The binder, an antibody Fv, covers a mostly helical surface of 7,8-dihydroneopterin aldolase from Saprospirales, along with neighbouring loop and strand residues. The structures and binding outcomes described here are all computed, not measured.

Target sequence: MKTRVSIQGLKFFAYHGFYDEERKKGNDFTCDVEVELKSFDSLDDNIYDTVNYEDIYTIVQDEMQQTKKLIETVAYCIMTRIRELENVTAATVKIKKHNPPINGKVEQAVVEMKF

Starting design: VH: QVQLPESGPRLVKPSETLSLTCSVSGESVGRPGNAWTWIRQHPGKGLEWIGNIDDTGKTDYSPSLKTRLTISIDTSKNQFYLRLNSATAADTAVYYCARLGIHNYKGILFRIPLNVWGQGTTVTVSS VL: DIVMTQSPLSLPVTPGEPASISCRSSQSLVSGLLVSQLDWYLQKPGQSPQLLIYLEYIRRSGVPDRFSGSGSGTYFTLKISRVEAEDVGVYYCMQDVQLPPTFGQGTKVEIK

In silico complex, binder last:
Amino acid sequence: MKTRVSIQGLKFFAYHGFYDEERKKGNDFTCDVEVELKSFDSLDDNIYDTVNYEDIYTIVQDEMQQTKKLIETVAYCIMTRIRELENVTAATVKIKKHNPPINGKVEQAVVEMKF
Amino acid sequence: QVQLPESGPRLVKPSETLSLTCSVSGESVGRPGNAWTWIRQHPGKGLEWIGNIDDTGKTDYSPSLKTRLTISIDTSKNQFYLRLNSATAADTAVYYCARLGIHNYKGILFRIPLNVWGQGTTVTVSS
Amino acid sequence: DIVMTQSPLSLPVTPGEPASISCRSSQSLVSGLLVSQLDWYLQKPGQSPQLLIYLEYIRRSGVPDRFSGSGSGTYFTLKISRVEAEDVGVYYCMQDVQLPPTFGQGTKVEIK
């Protein structure tokens, strides 16, 4: 049996952006994380077999406060820290930048990274 | 959890082949996303990367050792191997196996640092 | 090959005081994701190296917060805010931005 745990809709105001004015003004971001765990072969409630979603939230919060020029860099840093978590076999990280500085009517730009 | 004990002869005669085995437990070497790595440390000196191999058998070798070096993998035994031909006294070192993570994003490979190391095995090349 | 140069090579310390180790690379360690691929390892006496910090500043899970990493694309610093007796050993920086990965010479930290 494969178990997936997700934490969705993590909202941050942060300063990631390629352009200088972006890094001064900031923008709204939404993050989603999905994690796949090793199979559970026991019926016992074993805390070591379960990813602590508070740890995932802390990782995302920490990295969203580390201003980067590329959203991909933020996703990469989050992903490398998630890979350190015990029992994680796969993960997907999505970072959504609202109202991106693009000509045209665009609600959000999305970066998705997975392993 | 993941463990990487090294094994093999501790004494090698000059001109002979230095051969080591890394036995992996807690994770399959056939699983993608890792580069299984050899690193050595000469007496009283620092660390030197030797090479790595992934689950598909693709290798990267140190340029200084490339002509003498073979790294191989056996997924059925969950092991990977170091073979260094024509040993000299300069090959005397502690040899470590280690796990390096590999991440692929849109065709670009990024490495995740050496987060699991074996205990090391001393190999002496002596005439 | 990227040459990694550490300073100092020997660092006697007094417990409770800060310590700082620098590492200079012959080329930029900034990857295509604009992150420096600079790692720090500690090899305690009689042990295998253990990862302390990766991607310049990220502490490995379980590493005490008295360790911090910082730097630019070619100059990097590991700081220990208050040295403890268990912090003795040899510290290595390593780059993995291009093959072959290369290590600094090591900095031996010992109690004076």

Binder residues carry H: for the heavy chain or L: for the light chain, and target residues have no prefix. Numbering is sequential along each chain.

At the start, CDR-H3 and the light chain meet around Y76, the heavy chain hydrogen-bonds to R83, and CDR-L2 reaches E63, K68 and E84. Each round modifies the incumbent, the best design so far.

## Round 1

Replacing I with M at position H:102, Y with F at H:105, F with R at H:110 and L with F at L:34 shifts predicted binding very unfavorably. The variant has no reliable placement, so its contacts are unknown. One possible cost is putting a charge where H:F110 rests against Y76. The starting design stays.

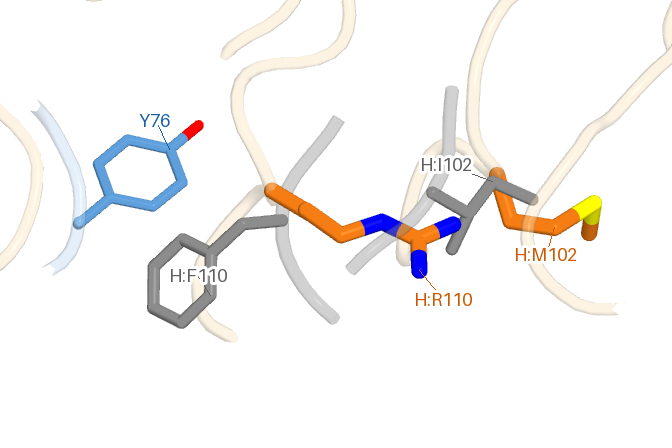
F to R at H:110 and I to M at H:102 are overlaid on the earlier pose near Y76, with old side chains gray, new ones orange and target residues blue. The close-ups each come from a single predicted structure, whose polar contacts are dashed; the description keeps to bonds found in a majority of the models.

## Round 2

With G to Y at position H:101, H to F at H:103 and Y to W at H:105, we'd expect stronger binding than the incumbent's. H:Y101 lies against R83, which glycine hardly reaches. H:F103 keeps the contacts with Y76, M79 and M113, while H:W105 adds V111 and E112 to the existing E72 and M113.

Broader, less polar aromatic packing plausibly outweighs the loss of backbone hydrogen bonds from H:G33 to R83 and H:R111 to Y76, and of H:I112 packing against R83. All three replacements carry forward.

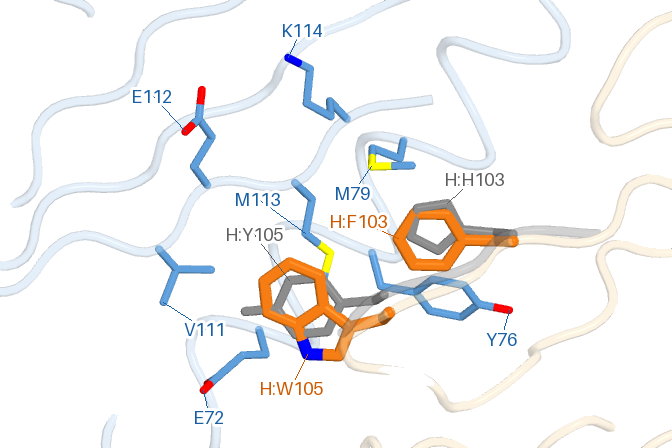
H to F at H:103 and Y to W at H:105 are shown with E72, Y76, M79 and V111 through K114.

## Round 3

I to T at position H:102 with F to Y at H:110 is a predicted gain for binding. H:T102 makes a backbone hydrogen bond to R83 that isoleucine no longer holds in the incumbent, and the H:G33 bond returns. Meanwhile, H:Y110 eases off Y76, H:N34 loses its bond to R83, and L:L34 leaves K69. A better backbone fit around R83 may explain the gain. Both replacements are kept.

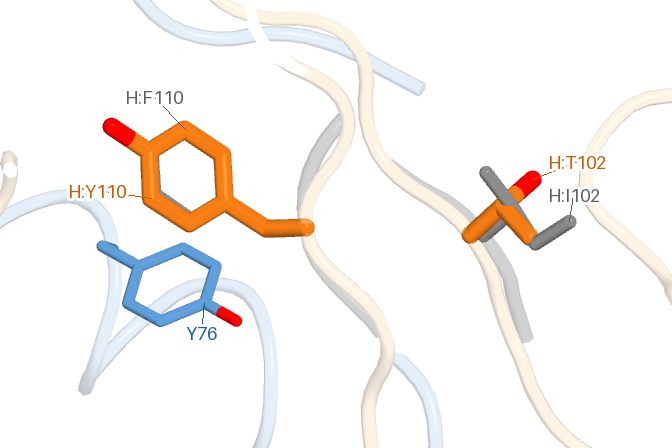
F to Y at H:110 and I to T at H:102 are shown with Y76.

## Round 4

G to N at position H:33, G to E at L:32 and Y to R at L:57, placed in the incumbent, leave predicted binding about where it was. L:Y57 hydrogen-bonds to E63 and K68, whereas arginine forms a salt bridge with E63 and bonds to Q66, but sits near the positive K68. H:N33 loses the backbone bond to R83, and L:32 remains peripheral. These effects may cancel, and the incumbent stays.

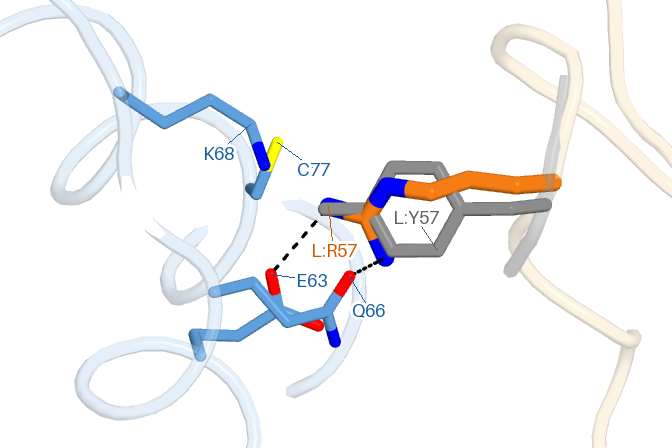
Y to R at L:57 is shown with E63, Q66, K68 and C77.

## Round 5

For G to N at position H:33, Y to L at H:101, W to Y at H:105 and L to E at L:34, we'd expect much weaker binding. H:L101 still meets R83, and L:E34 adds hydrogen bonds to the K69 and L70 backbone. However, H:Y105 gives up V111 and E112, H:F103 leaves M113, and H:N33 loses the R83 bond. Reduced coverage of the strand probably contributes, and nothing is kept.

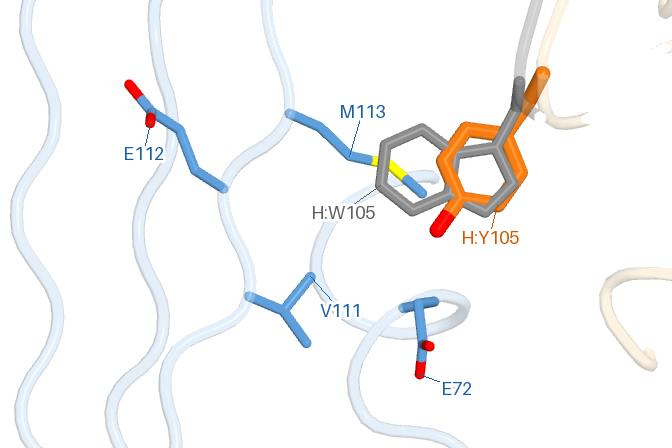
W to Y at H:105 is shown with E72, V111, E112 and M113.

## Round 6

R to I at position H:31 with Y to H at L:54 is a large predicted loss. Isoleucine drops the hydrogen bond from H:R31 to the T89 backbone. At framework position L:54, histidine still touches T80 but lacks tyrosine's hydrogen bonds to it, perhaps because it is shorter. Either loss could matter, and the incumbent stands.

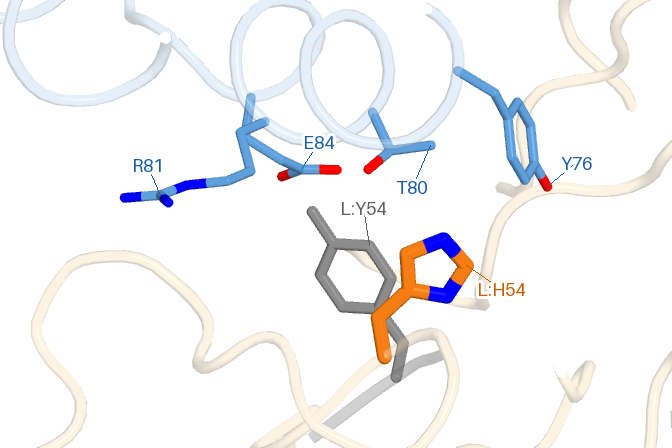
Y to H at L:54 is shown with Y76, T80, R81 and E84.

## Round 7

P to A at position H:32, G to Y at H:33, R to E at H:111 and L to H at L:33 shift modelled binding sharply for the worse and are discarded. No dependable complex emerges. In the incumbent, H:G33 bonds to R83 and L:L33 nestles against E72 and Y76, so added bulk at the first or polarity at the second may be disruptive.

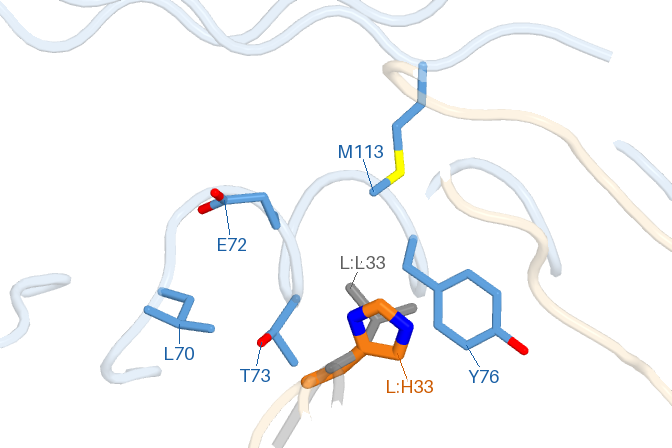
L to H at L:33 is overlaid on the earlier pose beside E72, T73 and Y76.

## Round 8

With Y to Q at position H:101, W to Y at H:105, G to E at L:32 and L to E at L:34, expected binding is far weaker than the incumbent's. H:Q101 adds a hydrogen bond to R83, L:34 moves from L70 to K69, and L:E32 only grazes L70. Tyrosine at H:105 again misses V111 and E112, suggesting that the larger ring matters, although both variants with this reversal also carry L:E34. None of these is retained.

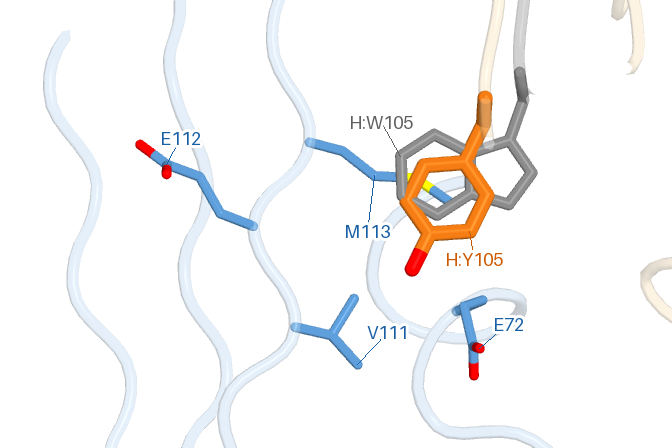
W to Y at H:105 is drawn beside E72 and V111 through M113.

## Round 9

T to Q at position H:102, F to Y at H:103, R to W at H:111 and Y to N at L:57 amount to a predicted loss. H:Y103 gains F115 and a bond to the K114 backbone, while H:111 stays marginal. But H:Q102 loses the R83 bond, and the short L:N57 gives up E63, Q66 and K68. The losses appear to dominate, so the incumbent remains.

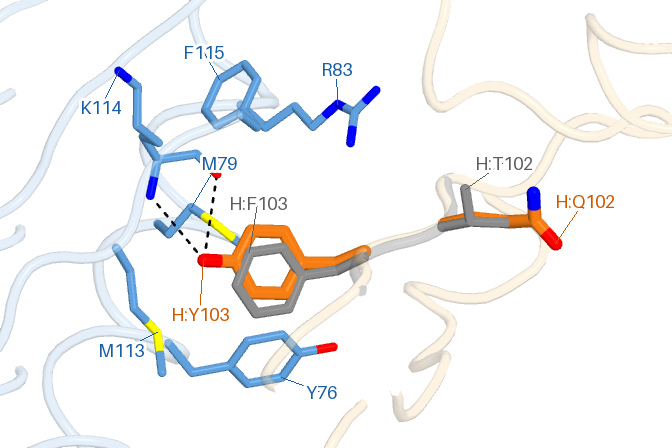
F to Y at H:103 and T to Q at H:102 are shown with Y76, M79, R83 and M113 through F115.

## Round 10

L to Q at position L:33 and Y to T at L:57 shift predicted binding very unfavorably and are dropped. Glutamine loses leucine's packing against E72 and Y76 and its backbone bond to T73. Threonine merely brushes K68, without tyrosine's hydrogen bonds. The backbone bonds from H:G33 and H:T102 to R83 also disappear, suggesting that the disturbance spreads across the interface.

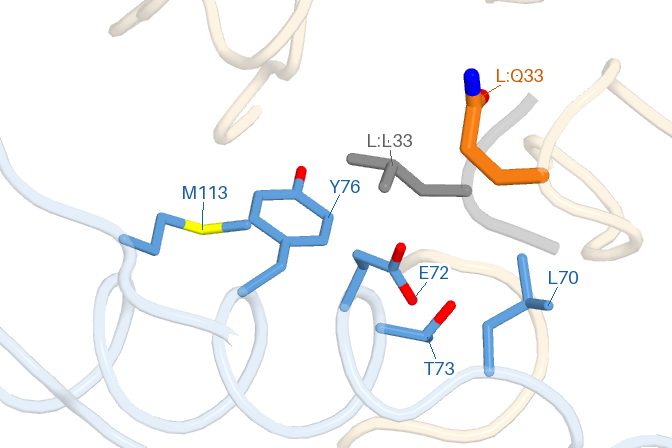
L to Q at L:33 is shown with L70, E72, T73 and Y76.

## Round 11

For R to S at position H:31, L to N at L:33, Q to I at L:37 and R to D at L:60, we'd expect much weaker binding. The variant's placement is uncertain. L:Q37 and L:R60 scarcely meet the target, so the likelier costs are the H:R31 bond to T89 and the nonpolar packing of L:L33. The incumbent is unchanged.

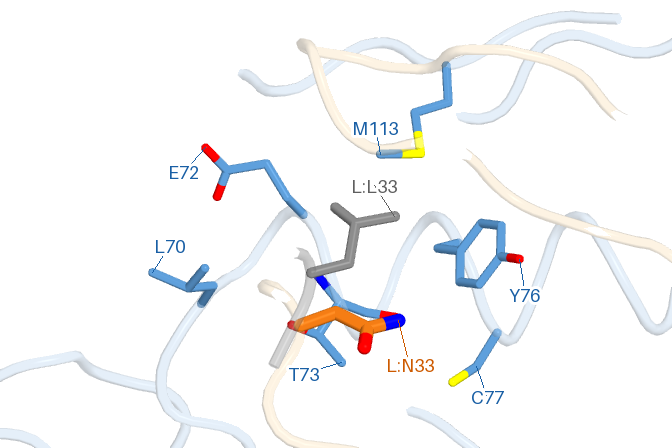
L to N at L:33 is overlaid on the earlier pose near E72, T73 and Y76.

## Round 12

G to S at position H:33, L to Y at L:33 and I to F at L:58 together are a large computed loss and are set aside. Each enlarges a contacting residue, including L:I58, which rests on C77 and R81. Crowding is plausible, but there is no trustworthy structure to confirm it.

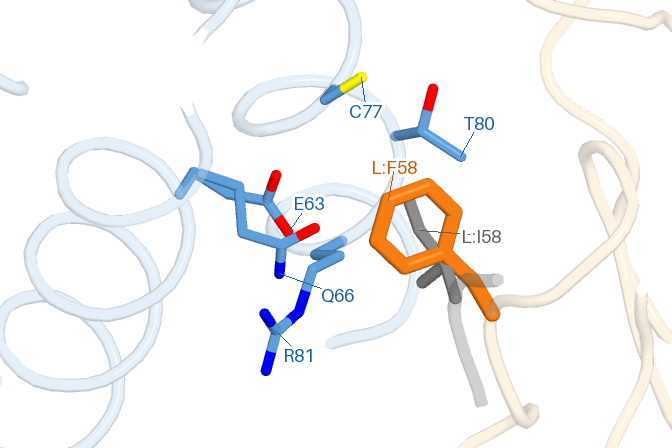
I to F at L:58 is shown with C77, T80 and R81.

## Round 13

Y to K at position H:110, L to F at L:55, Y to T at L:57 and I to V at L:58 move predicted binding far below the incumbent's. The light-chain replacements alter CDR-L2 side chains that meet Y76, E63, K68, C77 and R81. Without a settled pose, their effects cannot be separated from that of the new lysine. None carries forward.

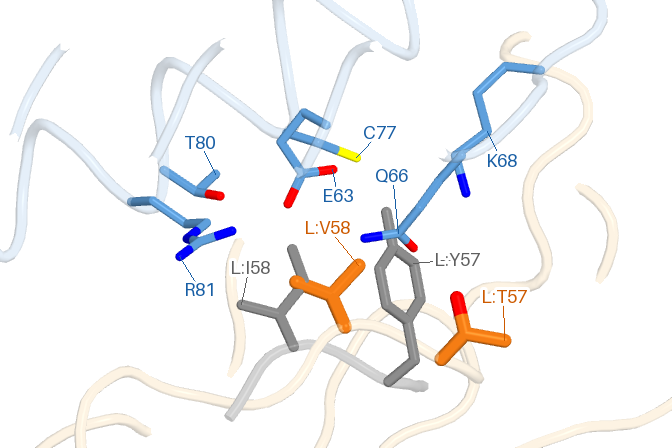
I to V at L:58 and Y to T at L:57 are shown with E63, Q66, K68, C77 and R81.

## Round 14

With P to G at position H:32, P to N at H:113, Q to E at L:37 and Y to R at L:57, we'd expect stronger binding. L:R57 trades tyrosine's contacts for the E63 salt bridge and Q66 hydrogen bond, still close to K68. E84 gains a hydrogen bond from L:Y54 and packing from L:S61.

The same arginine contacts bring no net predicted gain in round 4, so they cannot take sole credit. The other replacements have little or no target contact, though removing prolines may let the loops settle differently. All four enter the incumbent.

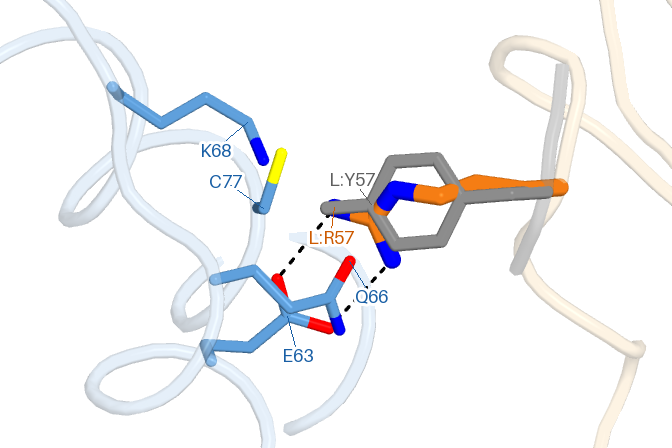
Y to R at L:57 is drawn beside E63, Q66, K68 and C77.

## Round 15

T to D at position H:102, I to S at H:112 and L to Y at L:33 are a large predicted loss and are not adopted. The complex cannot be modelled with confidence. Serine may be too small and polar to replace H:I112 against Y76 and T80, and tyrosine may fit poorly where L:L33 meets T73 and Y76.

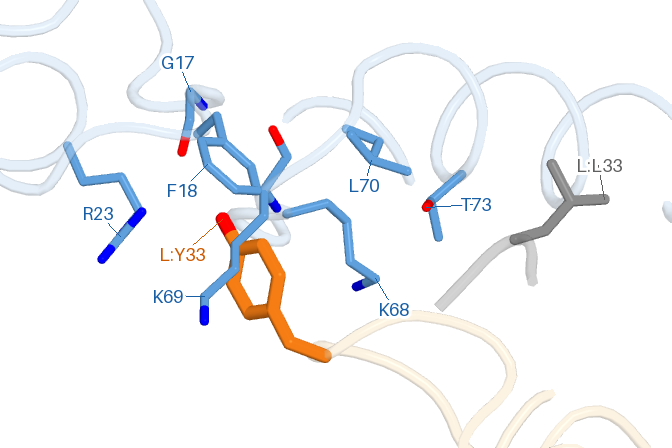
L to Y at L:33 is overlaid on the earlier pose near K68, K69, L70 and T73.

## Round 16

T to Y at position H:102, Y to M at H:110 and L to E at L:34 shift modelled binding unfavorably. H:Y102 preserves the R83 backbone bond, and H:M110 packs against Y76. L:E34 exchanges packing on L70 for K68 and K69, and hydrogen-bonds to T73 and the loop backbone. However, H:W105 loses V111 and E112. That loss, or the cost of stripping water from glutamate, may outweigh the new contacts. The incumbent stays.

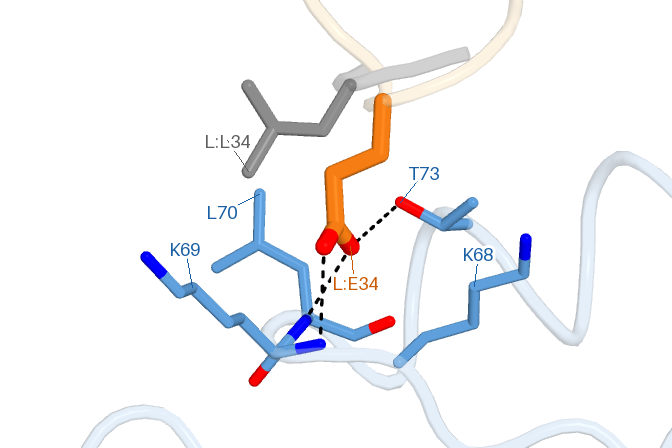
L to E at L:34 is shown with K68, K69, L70 and T73.

## Round 17

For F to R at position H:103 with I to M at H:112, we'd expect far weaker binding, and neither is kept. No reliable pose results. Arginine probably suits the nonpolar patch of Y76, M79 and M113 poorly, though methionine could also disturb the packing of H:112 against Y76 and T80.

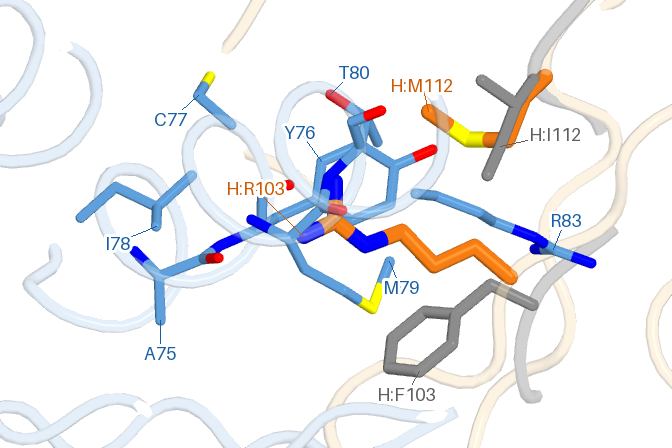
F to R at H:103 and I to M at H:112 are overlaid on the earlier pose near Y76, M79, T80 and R83.

## The resulting design

The best design is the round 14 variant, which includes the replacements from rounds 2 and 3. Its predicted binding is far better than the starting design's, and its interface is modelled with confidence.

Final sequence: VH: QVQLPESGPRLVKPSETLSLTCSVSGESVGRGGNAWTWIRQHPGKGLEWIGNIDDTGKTDYSPSLKTRLTISIDTSKNQFYLRLNSATAADTAVYYCARLYTFNWKGILYRINLNVWGQGTTVTVSS VL: DIVMTQSPLSLPVTPGEPASISCRSSQSLVSGLLVSELDWYLQKPGQSPQLLIYLERIRRSGVPDRFSGSGSGTYFTLKISRVEAEDVGVYYCMQDVQLPPTFGQGTKVEIK

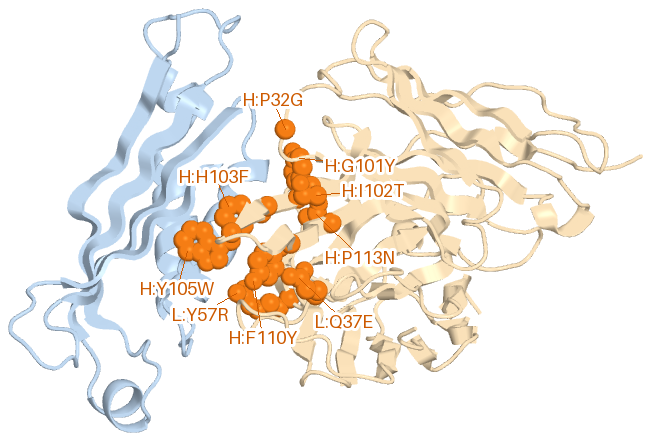
The final complex shows the target in pale blue and the binder in pale orange, with side chains that differ from the start as orange spheres.

## What this target wants

The predictions favor nonpolar packing around Y76, supplied by H:F103, H:I112, L:L33, L:V35 and L:L55, and a large aromatic at H:105 that spans E72 and V111 through M113. They favor holding R83 with the H:Y101 ring and backbone hydrogen bonds from H:G33 and H:T102. On the light chain, they favor leucine at L:34 against L70, tyrosine at L:54 bonding to T80 and E84, isoleucine at L:58 against C77 and R81, and a long hydrogen-bonding side chain at L:57, arginine or tyrosine, that reaches E63.

The predictions argue against polar or aromatic replacements at L:33, glutamate at L:34, short side chains at L:57, arginine at H:103 and a smaller ring at H:105. Extra hydrogen bonds do not reliably make up for lost packing. Because every round combines replacements, these preferences for individual positions remain inferences.